Client: The target, a 3-hydroxyacyl-CoA dehydrogenase from Subtercola, ends in a leucine beside a face of strands and a helix. How does my nanobody meet that site?

The target sequence is: MEPRVSEPHDTEPQGILESLTLSVLEVLAGVRDLDQMARWVSEDVYRHLMQRVVLSARARQVKGERFIRPTFTIGRTVHSEPAPGIIEGVVIVHGKARTRAVALRLERLESRWRASAINVL

The starting nanobody is: QLQLVESGGGLVQAGGSLRLSCTASGSTGNMGWFRQGPGKEREFVAYIFSSSGNTYYADSVKGRFTISRDNAKNTLYLQMNSLKSEDTAVYYCAAARIDGGSDVAVWGKGTRVTVSS

Backbone model:
């Protein structure tokens, strides 16, 4: 039996960055509900993700693609704290077709981190 | 609409250097370089955060490539030193839109780099 270590505010930056990255990619792939992200992203990020979810679903329809659960492998995560309560990070993600970079900016919100920017490249 | 135009590609001998430029038609957020080699998938090369200036690199180029940005000129650079044949690729500039959180990257058309032995 291993003790639980963390509350959300105690999670190390790398873990938060990687978890948000996978969640965002799953949302864009249609296998995770965007509503699950509401507490972890800013209103602007949420709105932009919603737009991307609609566009991604439409692209799958136009191509006649079936629902496919994606496979992603986290490669490398780098991060820094450029200012108190601000984390910037880049998460490298290996998919079947290509390697992507997801850039995130996290801001401290009371007892947790919230993404104020997410760039899926 | 925001446009990105890459330049500086060409033919270079192994061990040589090239400097790529990417000029944006207007203000951008974070920017990066990606590349796609013959018969390979597109891959991350380097990224720079606009607010902090922090930089990140793929392991395959770390120590040899340097990303930098001149915000006054809306221009992103990639200094490539100690080039290897494995660096042969079309290099793409990408930028996030400045309108809050980013939902769409803007891509350039790419510039070809060929490294010969």
């Amino acid at each position: 039996m291993e003790p639980r270590v963390s509350e959300p505010h105690d999670t190390e930056p790398q873990g938060i960055l990687e978890s948000l990255t996978l969640s965002v990619l799953e949302v864009l792939a249609g296998v995770r509900d965007l509503d699950q992200m509401a507490r972890w992203v800013s209103e602007d990020v949420y709105r932009h993700l919603m737009q991307r979810v609609v566009l991604s679903a439409r692209a799958r329809q136009v191509k006649g693609e079936r629902f496919i659960r994606p496979t992603f492998t986290i490669g490398r995560t780098v991060h820094s704290e450029p200012a108190p309560g601000i984390i910037e990070g880049v998460v490298i993600v290996h998919g079947k077709a290509r390697t992507r970079a997801v850039a995130l900016r996290l801001e401290r919100l009371e007892s947790r981190w919230r993404a104020s920017a997410i760039n899926v490249l | 609409q925001l446009q990105l135009v890459e330049s500086g590609g060409g033919l270079v001998q192994a061990g040589g250097s090239l400097r790529l430029s990417c000029t944006a038609s207007g203000s951008t957020g974070n920017m990066g370089w990606f590349r796609q080699g013959p018969g390979k998938e597109r891959e991350f090369v380097a990224y720079i955060f606009s607010s902090s200036g922090n930089t990140y690199y793929a392991d395959s180029v770390k120590g040899r490539f340097t990303i930098s940005r001149d915000n006054a000129k809306n221009t992103l650079y990639l200094q490539m030193n100690s080039l290897k044949s494995e660096d042969t690729a079309v290099y793409y500039c990408a930028a996030a839109r400045i309108d809050g959180g980013s939902d769409v990257a803007v891509w350039g058309k790419g510039t070809r780099v060929t490294v010969s032995s």

Consultant: All structures here, and all verdicts on whether binding rises, falls or holds, are computed rather than measured. Numbering is sequential along each chain, with no antibody scheme. Binder F34, Y47 and A105 surround that leucine, target L121, while binder F44, F49 and Y56 cover the strands. Each round alters the parent sequence, the best binder so far.

Client: What does Y47->K/D103->Y do?

Consultant: Binder Y47 rests on target V90, A103 and L121; binder D103 touches target R52 and hydrogen-bonds to it through its backbone. Predicted binding is greatly reduced. No reliable complex emerges, and this round cannot separate the substitutions.

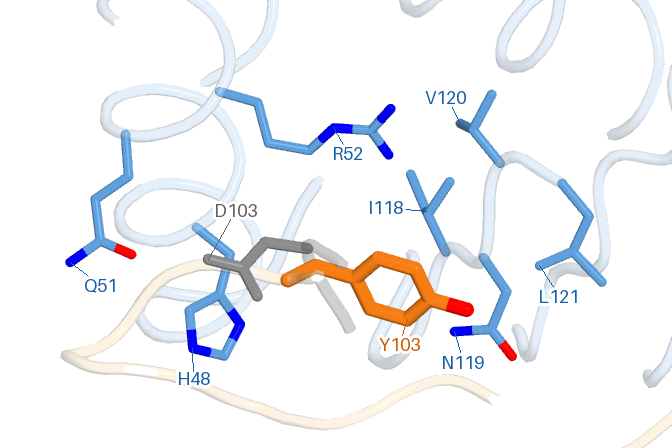
D103->Y near target H48, R52 and I118, with the old side chain gray, the new orange and target residues blue. Throughout, dashed lines are the polar contacts of just the one model drawn; the text counts only contacts that most of the models share.

Client: And Y56->H?

Consultant: The tyrosine lies against target V78, H79 and V90, and hydrogen-bonds to E88's backbone. Predicted binding is essentially unchanged. Histidine keeps those contacts, which probably explains the tie, and the parent sequence stays.

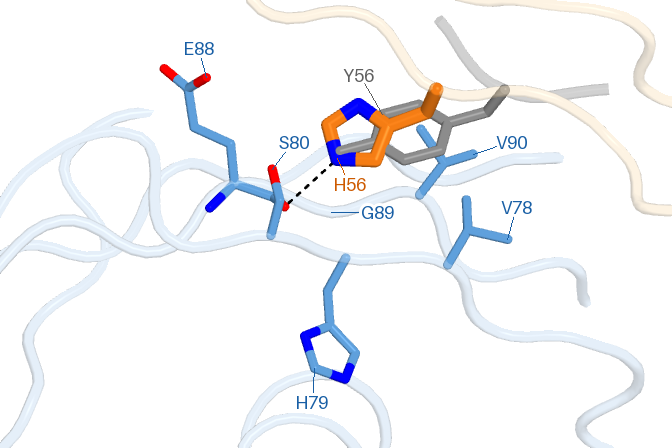
Y56->H beside target V78, H79, E88 and V90.

Client: What about D103->Y alone?

Consultant: This replaces only the aspartate against target R52. Predicted binding is sharply reduced, with no dependable pose. That substitution suffices to do harm, perhaps through crowding, so the effect of Y47->K remains unknown.

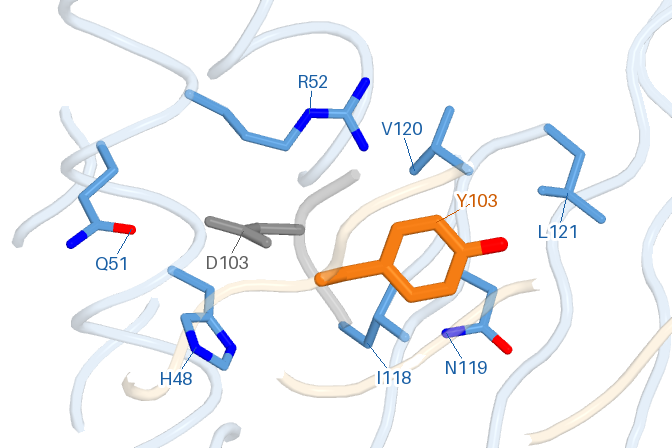
D103->Y near target R52, I118 and V120.

Client: How does G100->E fare?

Consultant: The glycine has no stable target contact. The substitution leaves predicted binding about unchanged and is not kept. Glutamate only grazes target H48, apparently adding little.

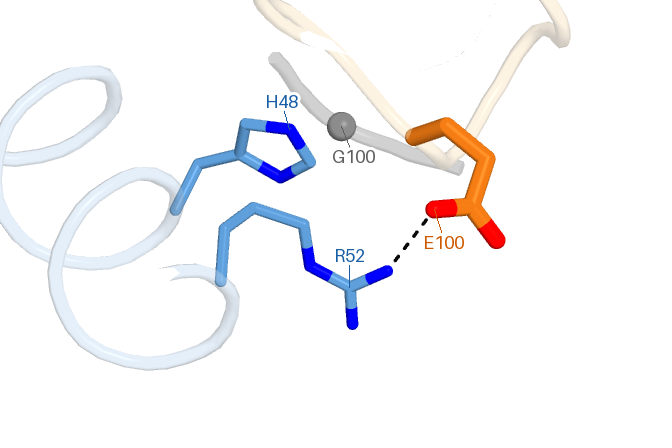
G100->E near target H48 and R52.

Client: What about N30->S/D103->P?

Consultant: The asparagine hydrogen-bonds to target N119, and the aspartate's backbone to target R52. Predicted binding is greatly reduced, leaving no credible pose. Proline may distort the loop, though serine could share the blame.

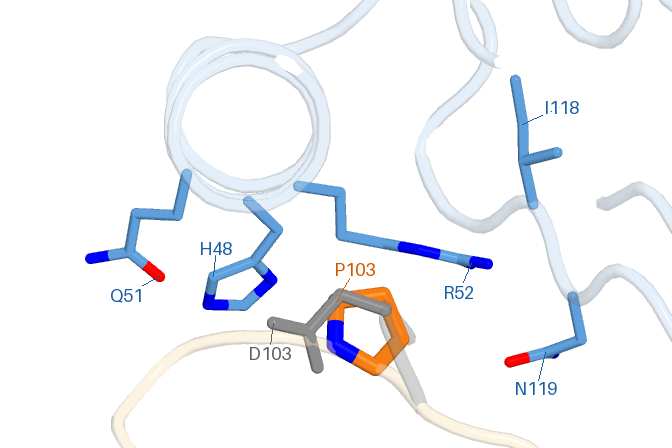
D103->P near target H48, R52 and N119.

Client: And F49->L?

Consultant: The ring covers target E88, G89, V90 and A103. Here predicted binding is reduced, and the binder's placement becomes uncertain. A flat ring plausibly fits over the small glycine and alanine better than branched leucine does.

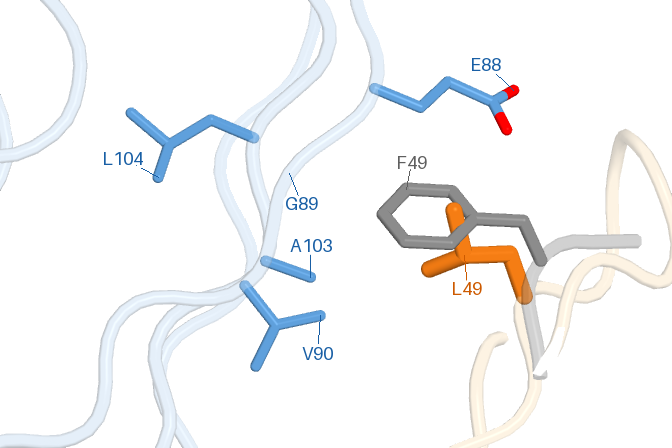
F49->L over target G89, V90 and A103.

Client: What comes of A96->G/A105->R?

Consultant: These alanines touch target N119 and L121, respectively. Predicted binding is strongly reduced, without a trustworthy complex. Glycine might loosen the loop's base, or arginine might crowd the target's terminal leucine.

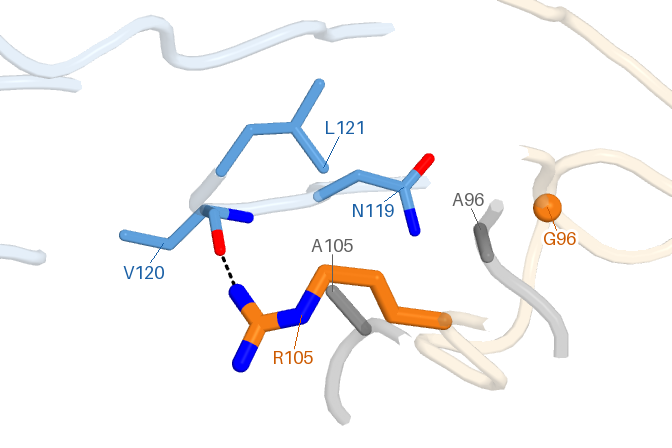
A96->G/A105->R beside target N119, V120 and L121.

Client: And S51->K?

Consultant: The serine only brushes target E88. Predicted binding is greatly improved, making this the parent sequence. Lysine lies against target R105, and binder G101 gains a backbone hydrogen bond with target S116. Added packing may outweigh the repulsion between lysine and arginine, though that hardly explains so large a gain.

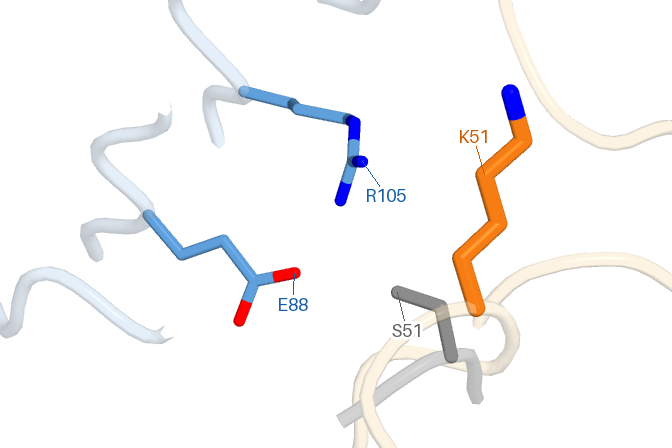
S51->K near target E88 and R105.

Client: What about R97->Y/S102->V?

Consultant: The arginine has no lasting contact, but the serine now nestles against target V45, L49 and I118, hydrogen-bonding with H48, R52 and I118. The pair reduces predicted binding. Tyrosine finds no partner, valine merely skims the helix, and binder G101 loses its backbone bonds to target S116 and I118, suggesting a displaced loop.

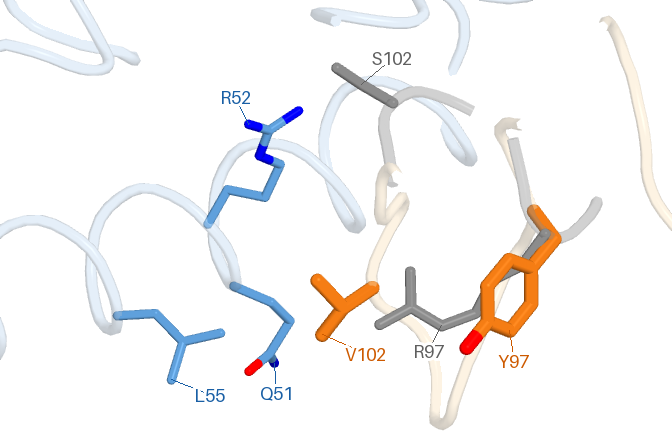
R97->Y/S102->V with target Q51, R52 and L55.

Client: And G100->N?

Consultant: In this parent sequence, the glycine lightly touches target S116 and A117. Predicted binding is reduced. Asparagine grazes target D44, H48 and S116, and binder Y56 loses its bond to target E88. Since glutamate is tolerated here in the starting design, the cause is unclear.

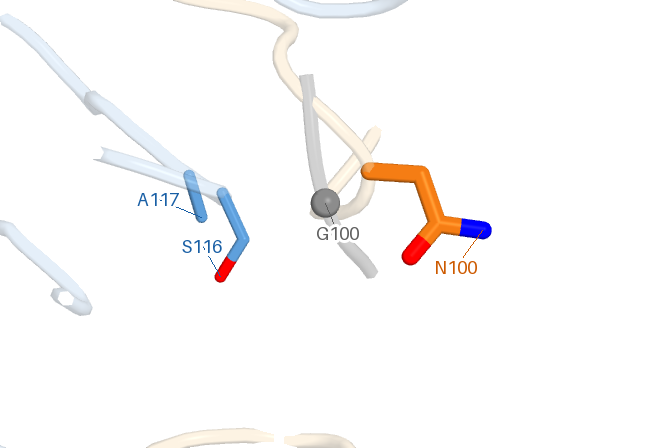
G100->N beside target S116 and A117.

Client: How about I98->L/A105->S?

Consultant: The isoleucine has marginal contact with target H48, as the alanine now does with target L121. Predicted binding is greatly reduced. Serine sits against that leucine, but binder L98 has no steady partner and binder G101 loses its backbone bonds. The loop probably shifts, through either substitution or both.

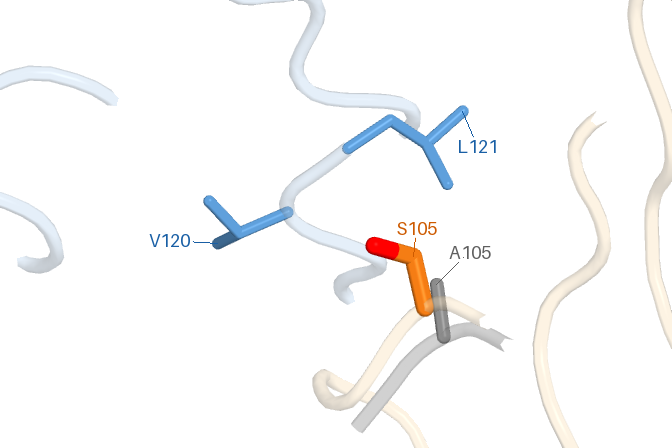
A105->S beside target V120 and L121.

Client: What does Y56->K do?

Consultant: The tyrosine currently contacts target V78, H79 and V90 and hydrogen-bonds to S80 and E88. Predicted binding is improved, so lysine joins the parent sequence. It keeps most of that packing and the bond to target S80, although binder G101's backbone bonds disappear. Positive charge near target E88 may help.

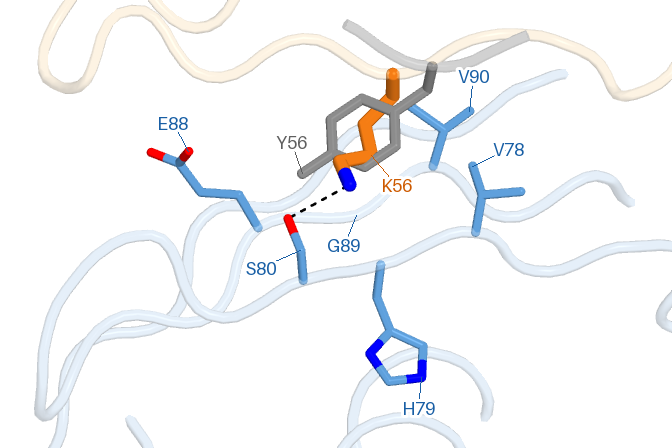
Y56->K among target V78, H79, S80 and E88.

Client: And N54->S/S102->L?

Consultant: The asparagine touches target P82 and bonds to S80 and E88; the serine now only skims target H48, I118 and N119. Together the substitutions improve predicted binding, and both carry forward. Binder S54 retains target P82 and E88, while binder L102 settles against target L49 and I118, its backbone bonding to H48. Leucine may fill that hydrophobic gap better than shorter valine, but neither appears alone.

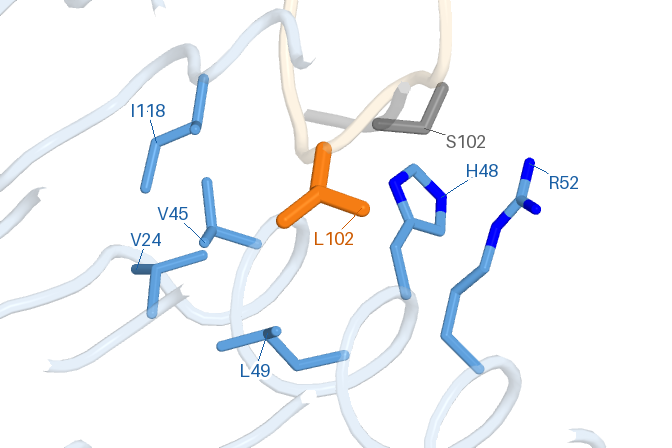
S102->L among target H48, L49 and I118.

Client: What about S52->D?

Consultant: The serine touches target P82 and hydrogen-bonds to E88. Predicted binding is sharply reduced. Aspartate forms a salt bridge with target R105, but replacing a hydrogen bond to target E88 with charge repulsion probably costs more.

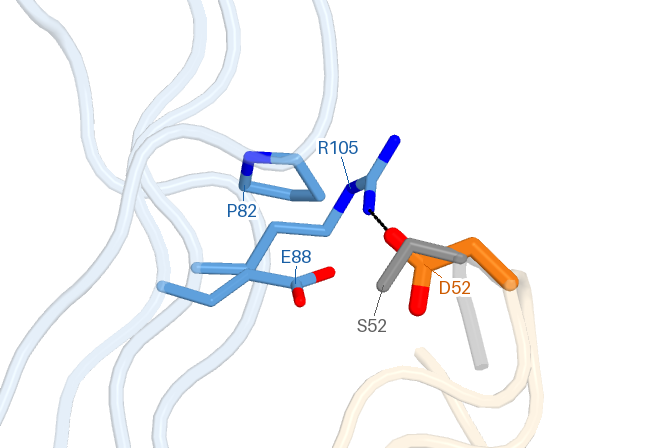
S52->D near target P82, E88 and R105.

Client: And F49->M?

Consultant: The phenylalanine now spans target E88, G89, A103 and L104. With methionine, predicted binding is greatly reduced and no pose is convincing. Hydrophobicity alone seems insufficient.

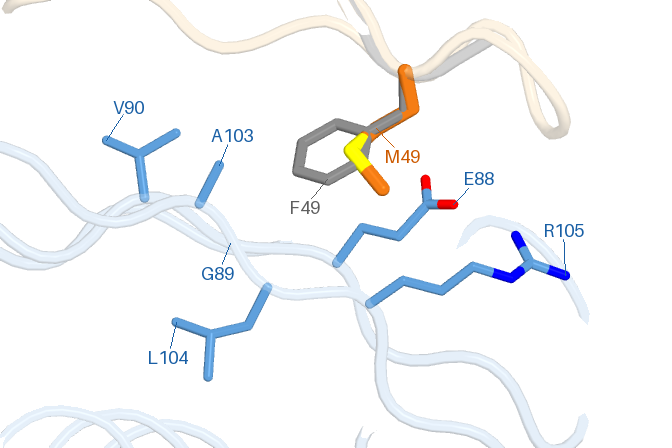
F49->M over target G89, A103 and L104.

Client: How does K56->Y/G101->Y fare?

Consultant: The lysine lies along target V78 to S80, E88 and V90; the glycine pairs with the backbone of target S116 and I118. Predicted binding is strongly reduced. Binder Y56 keeps the packing and adds bonds to target E88, whereas binder Y101 trades backbone pairing for contact with target H48. Losing glycine is a plausible cause, but the other substitution also reverses an earlier gain.

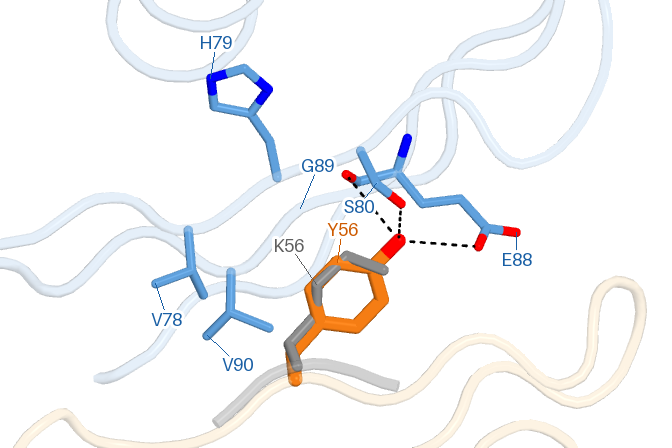
K56->Y among target V78, S80, E88 and V90.

Client: What about F49->R?

Consultant: This replaces the ring over target G89 and A103, next to E88. Predicted binding is greatly reduced, with no reliable placement. The nearby glutamate apparently cannot compensate for the lost fit.

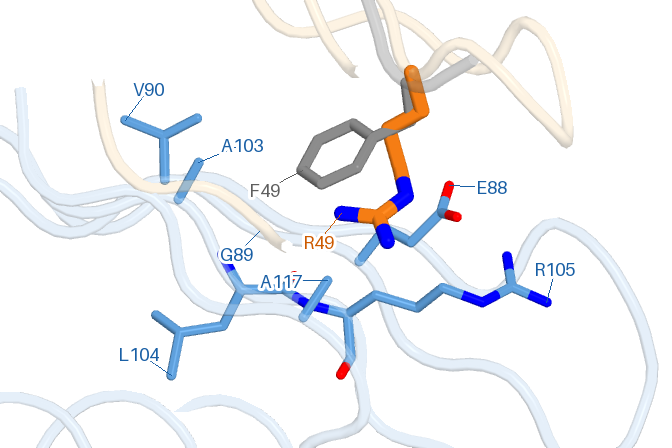
F49->R near target E88, G89 and A103.

Client: And K56->N/V104->I?

Consultant: The lysine bonds to target S80 and covers neighboring strand residues; the valine leans on target R52. Predicted binding is roughly unchanged, so the parent sequence stands. Asparagine retains only target V78 and H79, while isoleucine adds target V120, so loss and gain may cancel.

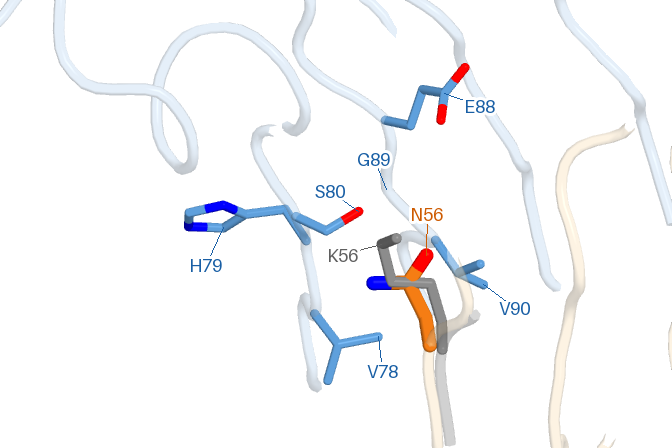
K56->N beside target V78, H79 and S80.

Client: What does F49->S do?

Consultant: It removes the ring from target E88, G89, A103 and L104. Predicted binding is greatly reduced, and no clear complex forms. Serine is presumably too small and polar to cover the patch.

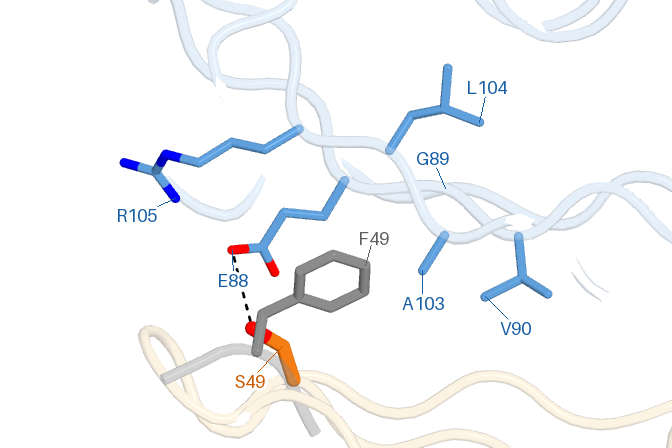
F49->S over target G89, V90 and A103.

Client: Which design is best overall?

Consultant: The one carrying S51->K/N54->S/Y56->K/S102->L, whose predicted binding is greatly improved over the start, with a confidently modelled interface.

Its sequence is: QLQLVESGGGLVQAGGSLRLSCTASGSTGNMGWFRQGPGKEREFVAYIFSKSGSTKYADSVKGRFTISRDNAKNTLYLQMNSLKSEDTAVYYCAAARIDGGLDVAVWGKGTRVTVSS

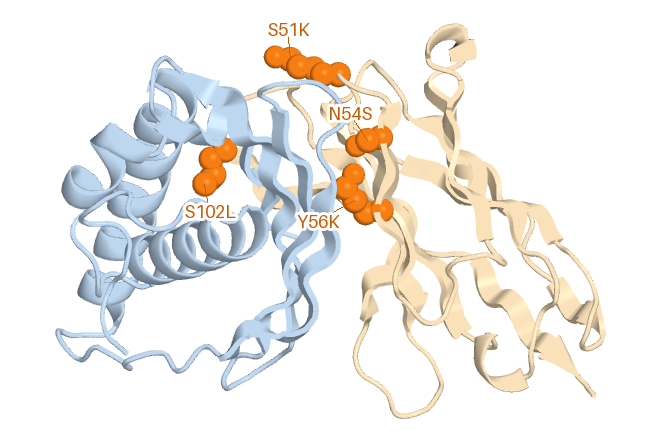
The final complex, with the target pale blue, the binder pale orange and substituted side chains as orange spheres.

Client: So what does this target want from a binder?

Consultant: The predictions favor aromatic cover for its strands. Binder F49 lies over target G89 and A103, where leucine, methionine, arginine and serine all fall short. Binder F34, F44, Y47 and W107 extend that cover across target V90, I92 and L121, though none is varied alone.

Around target E88, they favor lysines at binder 51 and 56 and small hydrogen-bond donors at 52 and 54. In the binder's long loop, G101, D103 and A105 pair with the backbone of target S116, I118 and V120, while leucine at binder 102 reaches between helix and strand.

They argue against losing the ring at binder 49, placing an acid at 52 or tyrosine at 103, and, less certainly, adding bulk at 101 or replacing the alanine at 105.